An exposed phenylalanine, flanked by two others on a small β-sheet, marks this site on the bacterial cold shock-like protein CspG. The binder is a 126-residue nanobody.

Target sequence: MAQGTVKTVTDRGFGFISTDESQKDIFFHEKSLTGDLQTRKLRVGDKVSFDIQENERGLNAANIELIEE

Starting nanobody: QVQLQESGGGLVQAGGSLRLSCAASGGTSELIVMAWFRQAPGKAREFAAGINIYTGDTDYEDSVKGRFTISRDNAKNTMYLQMNSLKPEDTAVYYCAAASDYLSLSKAKPSSFDYWGKGTQVTVSS

Predicted starting complex, target first:
Amino acid sequence: MAQGTVKTVTDRGFGFISTDESQKDIFFHEKSLTGDLQTRKLRVGDKVSFDIQENERGLNAANIELIEE
Amino acid sequence: QVQLQESGGGLVQAGGSLRLSCAASGGTSELIVMAWFRQAPGKAREFAAGINIYTGDTDYEDSVKGRFTISRDNAKNTMYLQMNSLKPEDTAVYYCAAASDYLSLSKAKPSSFDYWGKGTQVTVSS
Repeated sequence: MAQGTVKTVTDRGFGFISTDESQKDIFFHEKSLTGDLQTRKLRVGDKVSFDIQENERGLNAANIELIEE
Repeated sequence: QVQLQESGGGLVQAGGSLRLSCAASGGTSELIVMAWFRQAPGKAREFAAGINIYTGDTDYEDSVKGRFTISRDNAKNTMYLQMNSLKPEDTAVYYCAAASDYLSLSKAKPSSFDYWGKGTQVTVSS
């Protein structure tokens, strides 16, 4: 379980998360958003928790949940 | 159909600088990653520098770190490679490449890229 900050949200249904777990930002697809993020619009700067997965194209984030303050 | 056209190559003395450009046209909003590869005489085409269009993340081959800088002008759909402190071993054909599917720069290899330019020659004389 990793934590990070949403860096980019595109209008193509994906974005990138900045995290200390990786020097490079982590790709996510909006289908991996869970919990409050299924009804609340994700914003750049949101703090999230997620699982890091790896495939032949690199790292991606799964099971993404909002971290409330 | 995305098309890539390199320019800015040429002959330069060691220690000199060149700036390569890669103009992209046709469907460029689909691109996620762009990169420069280079192929020295008798060698395989190898990654030199790459940029994630959305995050601005860059990565460089170790031998060019600190000397080359990749950048992109989103308004002009043009990627640049600023090459400083050039060495004879930088002599190669430089290719612009782009990918429209997700690709981590750590996985950047020729087979990962969908679109290629025809290349521009850079020759560094001692």

Numbering is sequential along each chain and follows no antibody scheme. Target residues are always labelled as such, and all others are the nanobody's. Every structure and binding outcome here is computed, not measured. Each candidate is made from the best design so far and compared with it.

## Candidate 1

Consider T58D+D59K+L103W, which rearranges charge in CDR2 and enlarges a CDR3 side chain. The starting design has no reliable pose, so the old contacts are unknown. Predicted affinity is lowered. This candidate cannot be placed reliably either, leaving no contacts to explain the loss.

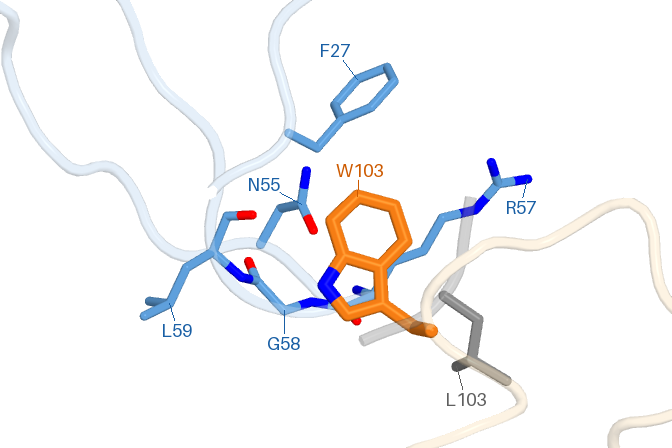
L103W near target F27, R57 and L59, with the old side chain gray, the new one orange and target residues blue. Dashes in these pictures mark polar contacts in a single prediction; the description keeps to bonds found in a majority of the models.

## Candidate 2

Y54W+T55I+S104N adds hydrophobic bulk to CDR2 and an amide to CDR3, again at positions with no known contacts. It probably impairs binding. The pose remains uncertain, and the starting design stays.

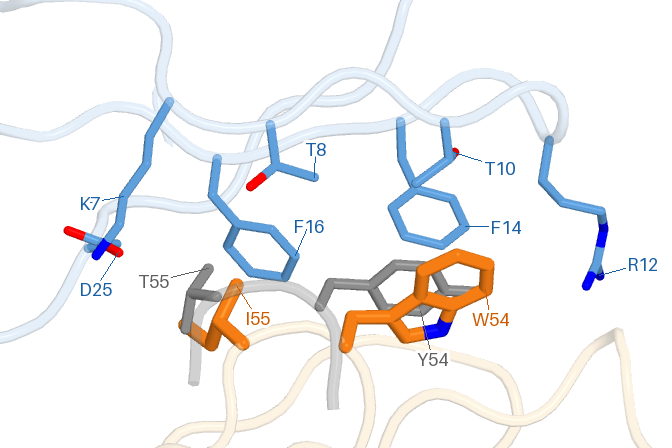
Y54W+T55I near target T8, T10, F14 and F16.

## Candidate 3

E30L+D101E removes an acid from CDR1 and lengthens one in CDR3; neither has a known partner. For this variant, predicted affinity rises, and both mutations carry forward. A credible pose appears: the L30 backbone hydrogen-bonds to target R12, while E101 lies against target R57 and forms a salt bridge with it. Glutamate's longer reach may help, though either mutation could be responsible.

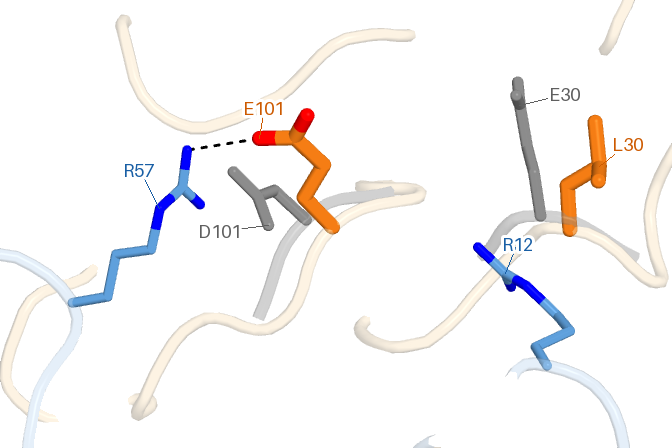
E30L+D101E with target R12 and R57.

## Candidate 4

I32Y+T55W enlarges two interface residues. I32 rests on target F14, while T55 touches target F16 and D25 and hydrogen-bonds through its backbone to target K7. The result is likely a poorer binder than the best design so far. The pose becomes uncertain, perhaps because the new rings crowd the target's aromatic face.

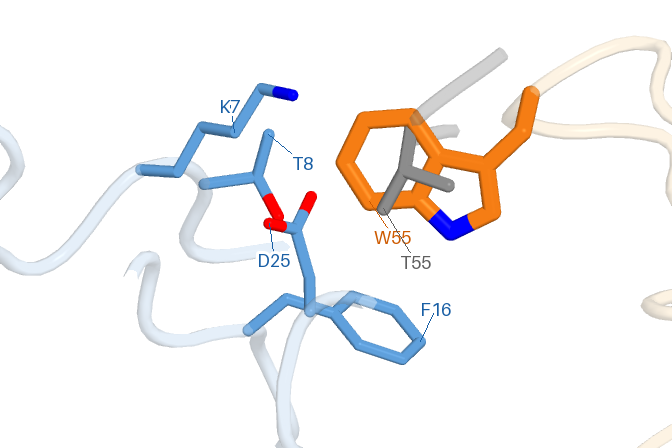
T55W near target K7, F16 and D25.

## Candidate 5

S100T+Y102F+S104V alters three CDR3 residues that make backbone hydrogen bonds, S100 to target R12 and the others to target R57. Y102 also lies against target F16 and F27. Modelled target engagement is greatly reduced, and no dependable pose remains. The β-branched threonine and valine may distort the loop that presents those bonds.

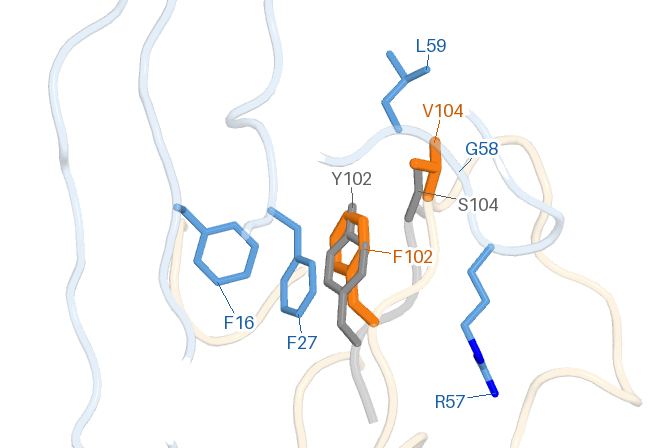
Y102F+S104V near target F16, F27 and R57.

## Candidate 6

Consider E101P+S104F. Both old residues hold target R57, E101 by packing and a salt bridge, S104 by a bond between backbones. Predicted affinity is lowered sharply. The complex is no longer well defined; proline removes the charge and restricts the backbone, which could unsettle CDR3.

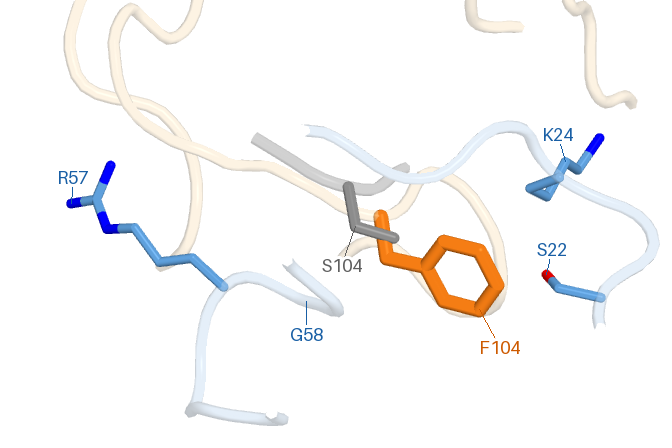
S104F near target K24, R57 and G58.

## Candidate 7

Y54M+T55I+K107T spans two loops. Y54 covers target T8, T10, F14 and F16, and T55 touches target F16 and D25. K107 forms a salt bridge with target E54 and leans on target R57 and G58. The combination probably impairs binding severely. No reliable pose survives, plausibly because a broad ring contact and a charge pair go together.

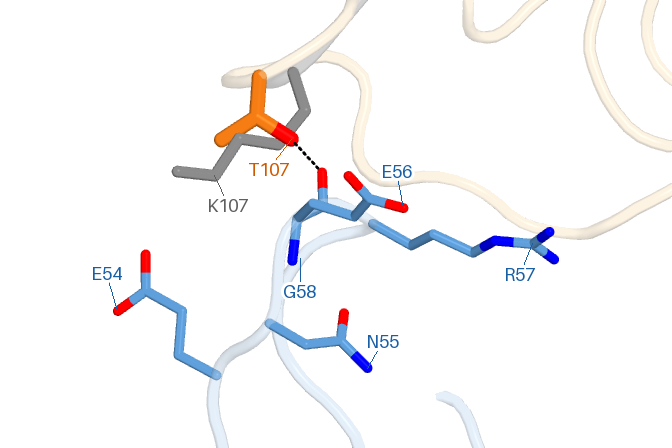
K107T near target E54, R57 and G58.

## Candidate 8

L103W alone replaces a leucine that only grazes target R57. Predicted affinity rises, and the mutation is kept. W103 packs against that arginine, and the fuller contact likely explains the gain. The same mutation was part of the unsuccessful candidate 1, so companions or background can hide a useful change.

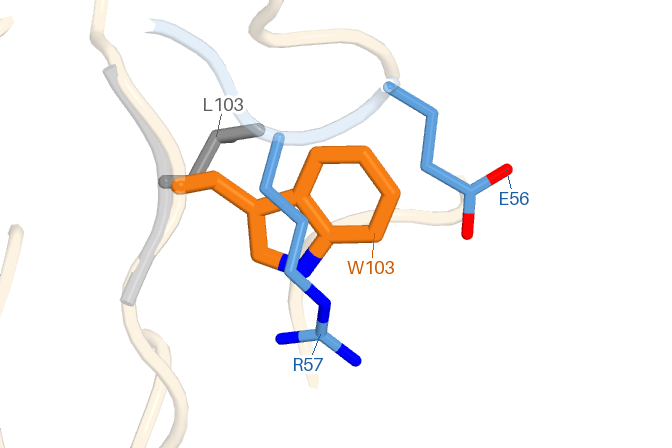
L103W beside target E56 and R57.

## Candidate 9

A99G+Y102F trims A99, which has no stable target contact, and Y102, which sits on target F16 and F27. This is likely a poorer binder. F102 keeps the ring contacts but lacks the backbone hydrogen bond to target R57. Either the missing hydroxyl or glycine's flexibility could matter, and the contacts do not settle which.

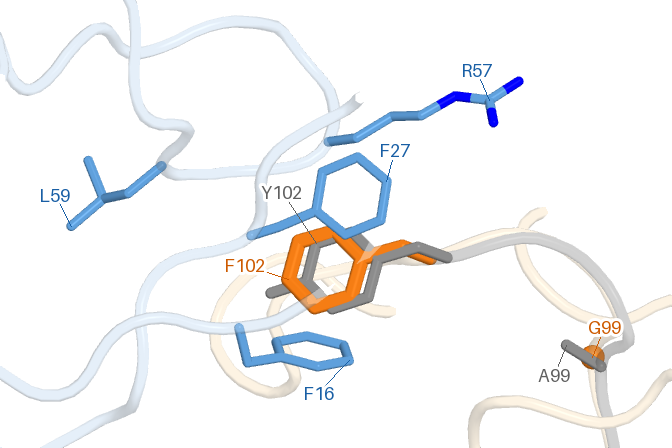
A99G+Y102F with target F16, F27 and R57.

## Candidate 10

L30E+S100G+W103L changes the two residues whose backbones bond to target R12, and the tryptophan lying on target R57. Computed engagement is much reduced. Both backbone bonds persist, but L103 again scarcely reaches its arginine. Undoing candidate 8 probably accounts for part of the loss.

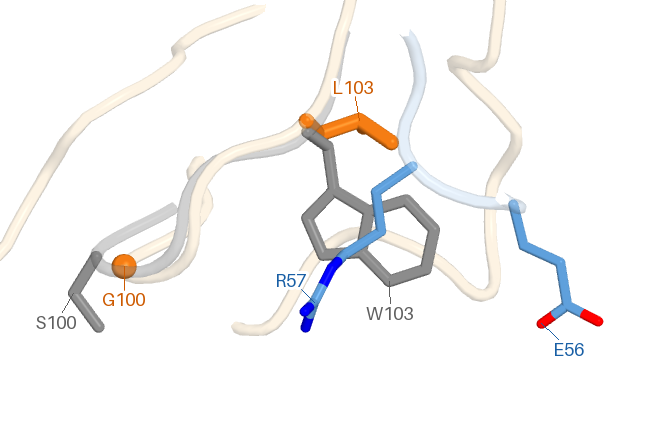
S100G+W103L with target E56 and R57.

## Candidate 11

Consider I53V+W103I+S104A. I53 has no lasting target contact, W103 packs against target R57, and S104 pairs with that residue's backbone. Predicted affinity is raised, and all three mutations carry forward. I103 keeps the packing, A104 keeps the backbone bond, and V53 stays out of contact. Neither a ring at 103 nor a hydroxyl at 104 seems necessary, but the contacts do not explain the gain.

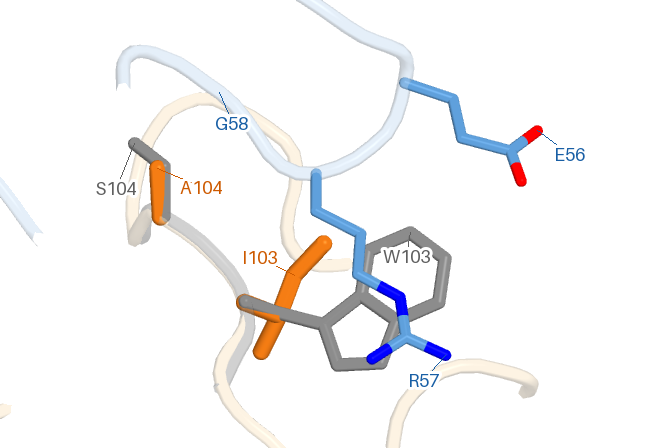
W103I+S104A beside target E56, R57 and G58.

## Candidate 12

D57G+Y102P replaces D57, which touches target K24 and hydrogen-bonds to the backbone of target D25, and the ring on target F16 and F27. It probably impairs binding greatly. The model no longer settles on a pose. Lost packing and altered backbone preferences in both loops are plausible causes.

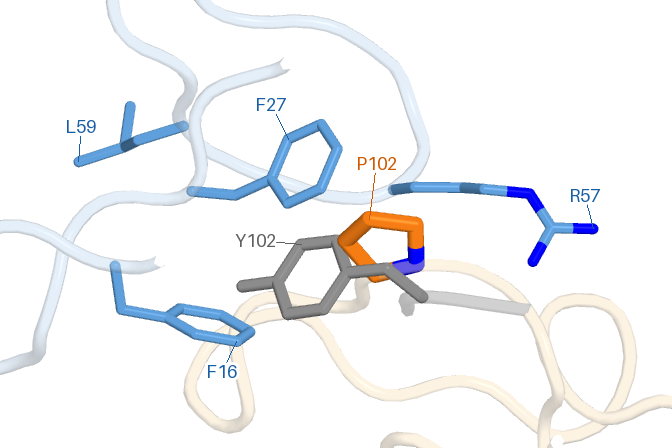
Y102P near target F16, F27 and R57.

## Candidate 13

T55V+I103V swaps a hydroxyl for a methyl beside target F16 and D25, and shortens the side chain on target R57. Predicted affinity falls steeply. V55 keeps its neighbours and adds target K7, but V103 hardly meets target R57, and Y54 loses target T8. Position 103 may need the reach, and position 55 may prefer a polar group beside the target's acid.

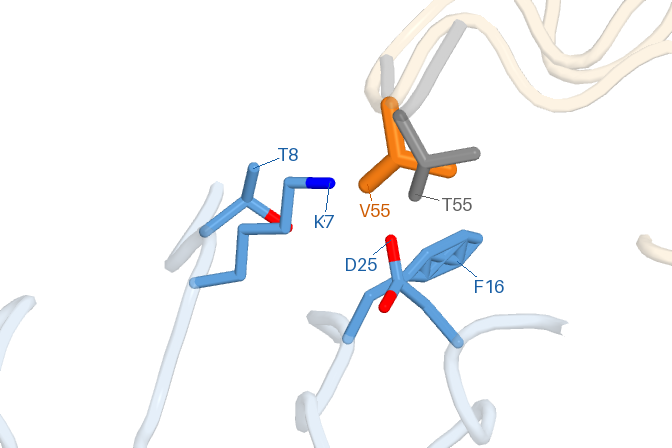
T55V among target K7, T8, F16 and D25.

## Candidate 14

E101D+K107F alters E101, which by now only brushes target R57, and K107, which pairs with target E54 and touches target G58. It is likely a poorer binder. D101 makes a backbone hydrogen bond to target R57, and F107 lies against target E54, R57 and G58. These additions apparently fail to replace the salt bridge.

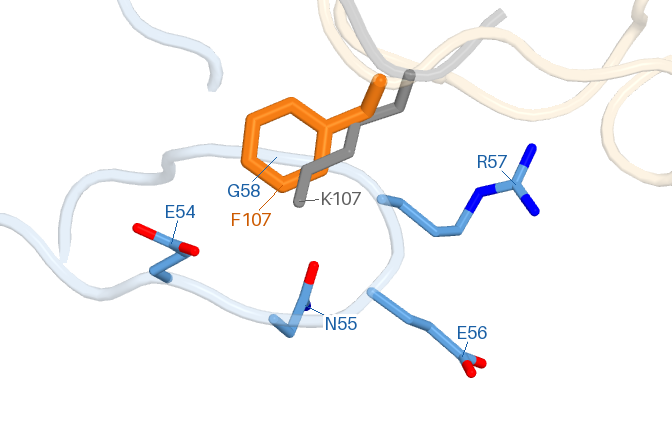
K107F near target E54, R57 and G58.

## Candidate 15

T55G+S100R+K107R changes the threonine on target F16 and D25, the serine bonded to target R12, and the lysine paired with target E54. Modelled engagement is strongly reduced. R100 keeps the backbone bond, and R107 keeps the salt bridge while adding a bond to the backbone of target N55. G55 merely grazes target K7. Lost packing there is a plausible cause, though the arginines are not cleared.

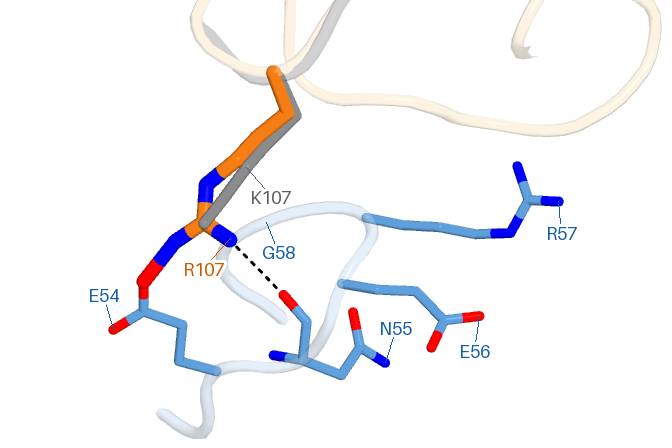
K107R near target E54, N55 and G58.

## Candidate 16

Consider Y54M+D57H. Y54 spans target T8, T10, F14 and F16, while D57 touches target K24 and bonds to the backbone of target D25, close to its like charge. Predicted affinity is lowered greatly. M54 reaches only target T10 and F16, H57 keeps only target K24, and N52 loses target F16. These losses seem to outweigh both the relieved repulsion and a new salt bridge from D59 to target K24.

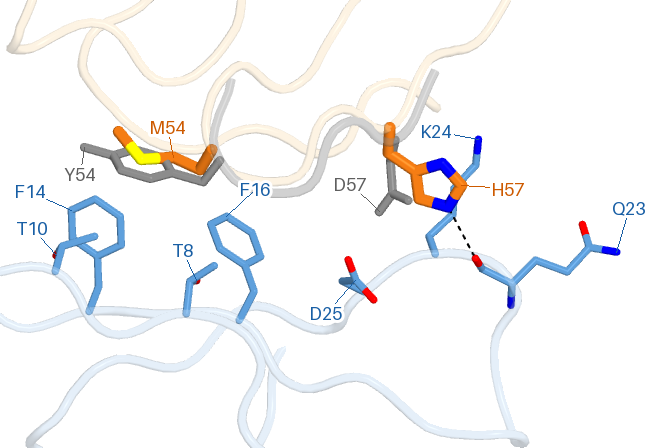
Y54M+D57H near target T10, F14, F16, K24 and D25.

## Candidate 17

N52M+Y102W enlarges two residues that meet target F16, with Y102 also on target F27. It probably impairs binding substantially. Yet both keep those partners, W102 adds packing with target R57 and G58 and a backbone bond to the former, and I32 reaches target R12. The contacts do not explain the drop, although crowding is possible.

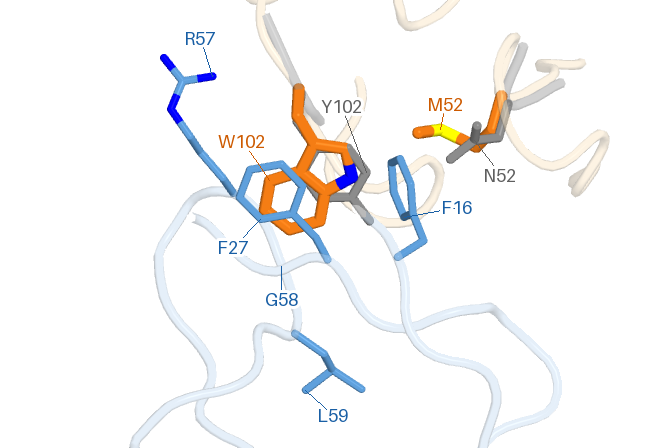
N52M+Y102W near target F16, F27, R57 and G58.

## Candidate 18

In L31I+E101L+A104L, the old L31 and E101 only skim target R12 and R57, respectively, and A104 pairs with the latter's backbone. Expected affinity falls sharply. I31 changes little, L101 gains a backbone bond to target R57, and S29 gains one to target R12. L104 keeps its bond and reaches target K24 and G58. Again the contacts offer no explanation, though bulk at 104 might strain the loop.

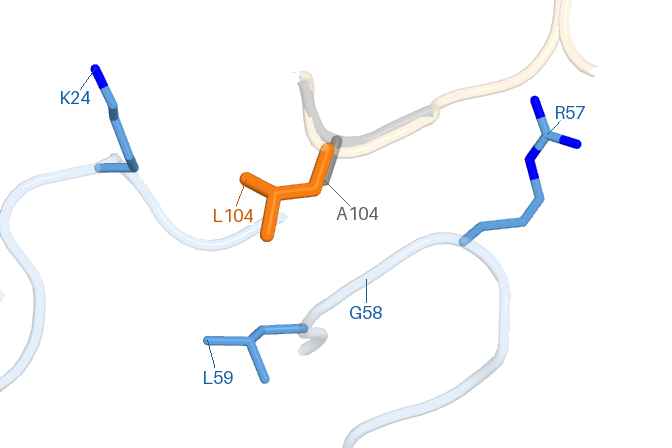
A104L near target K24, R57 and G58.

## Candidate 19

T55S+D57Y+E101W changes the CDR2 residues that together touch target F16, K24 and D25, plus the glutamate at the edge of target R57. This is likely a far poorer binder. Its pose is uncertain, perhaps because two large rings are hard to accommodate and the aspartate's hydrogen bond is gone.

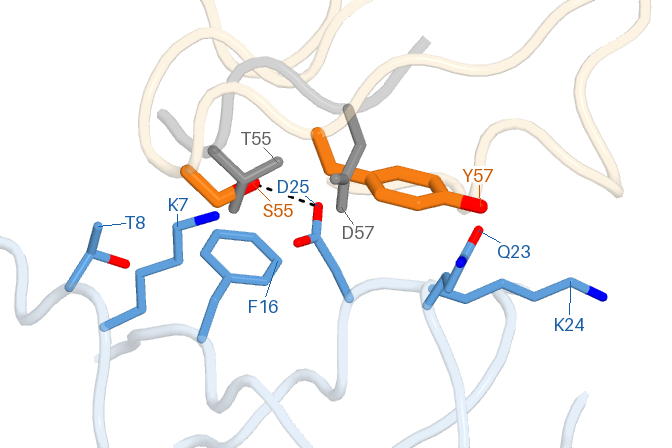
T55S+D57Y near target F16, K24 and D25.

## What the target wants

The best design is candidate 11, which carries E30L+I53V+D101E+L103I+S104A relative to the start. It is predicted to bind far better than the starting nanobody, with moderate confidence in the modelled interface.

Final sequence: QVQLQESGGGLVQAGGSLRLSCAASGGTSLLIVMAWFRQAPGKAREFAAGINVYTGDTDYEDSVKGRFTISRDNAKNTMYLQMNSLKPEDTAVYYCAAASEYIALSKAKPSSFDYWGKGTQVTVSS

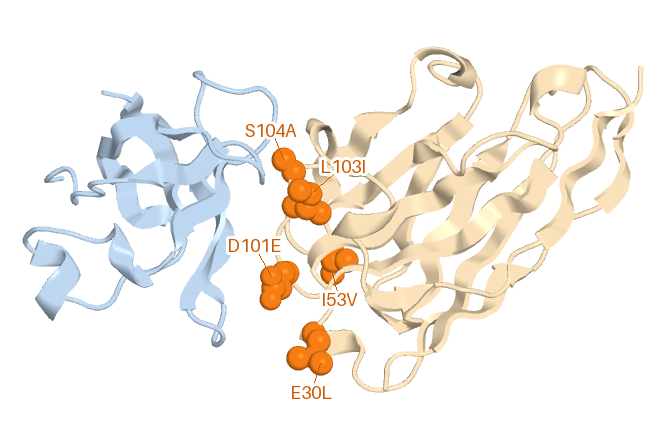
The final complex, with the target pale blue, the nanobody pale orange and side chains that differ from the start as orange spheres.

The predictions favor covering the target's phenylalanines with two tyrosines: Y54 across target T8, T10, F14 and F16, and Y102 on target F16 and F27. Modest side chains fill in around them, with I32 on target F14 and the polar N52 and T55 on target F16. D57 holds the edge at target K24 and D25.

Along the target's R57 loop, they favor isoleucine or tryptophan at 103, a small residue at 104, and a lysine at 107 to pair with target E54. L30 and E101 arrive together with the first credible pose, and the backbones at 30 and 100 hold target R12.

The predictions argue against replacing either tyrosine, T55 or D57, adding bulk at 104, removing the charge at 107, or putting glycine or proline into the contact loops. These changes were all tried in combination, so each warning is an inference. Extra contacts alone are no guide to better predicted binding.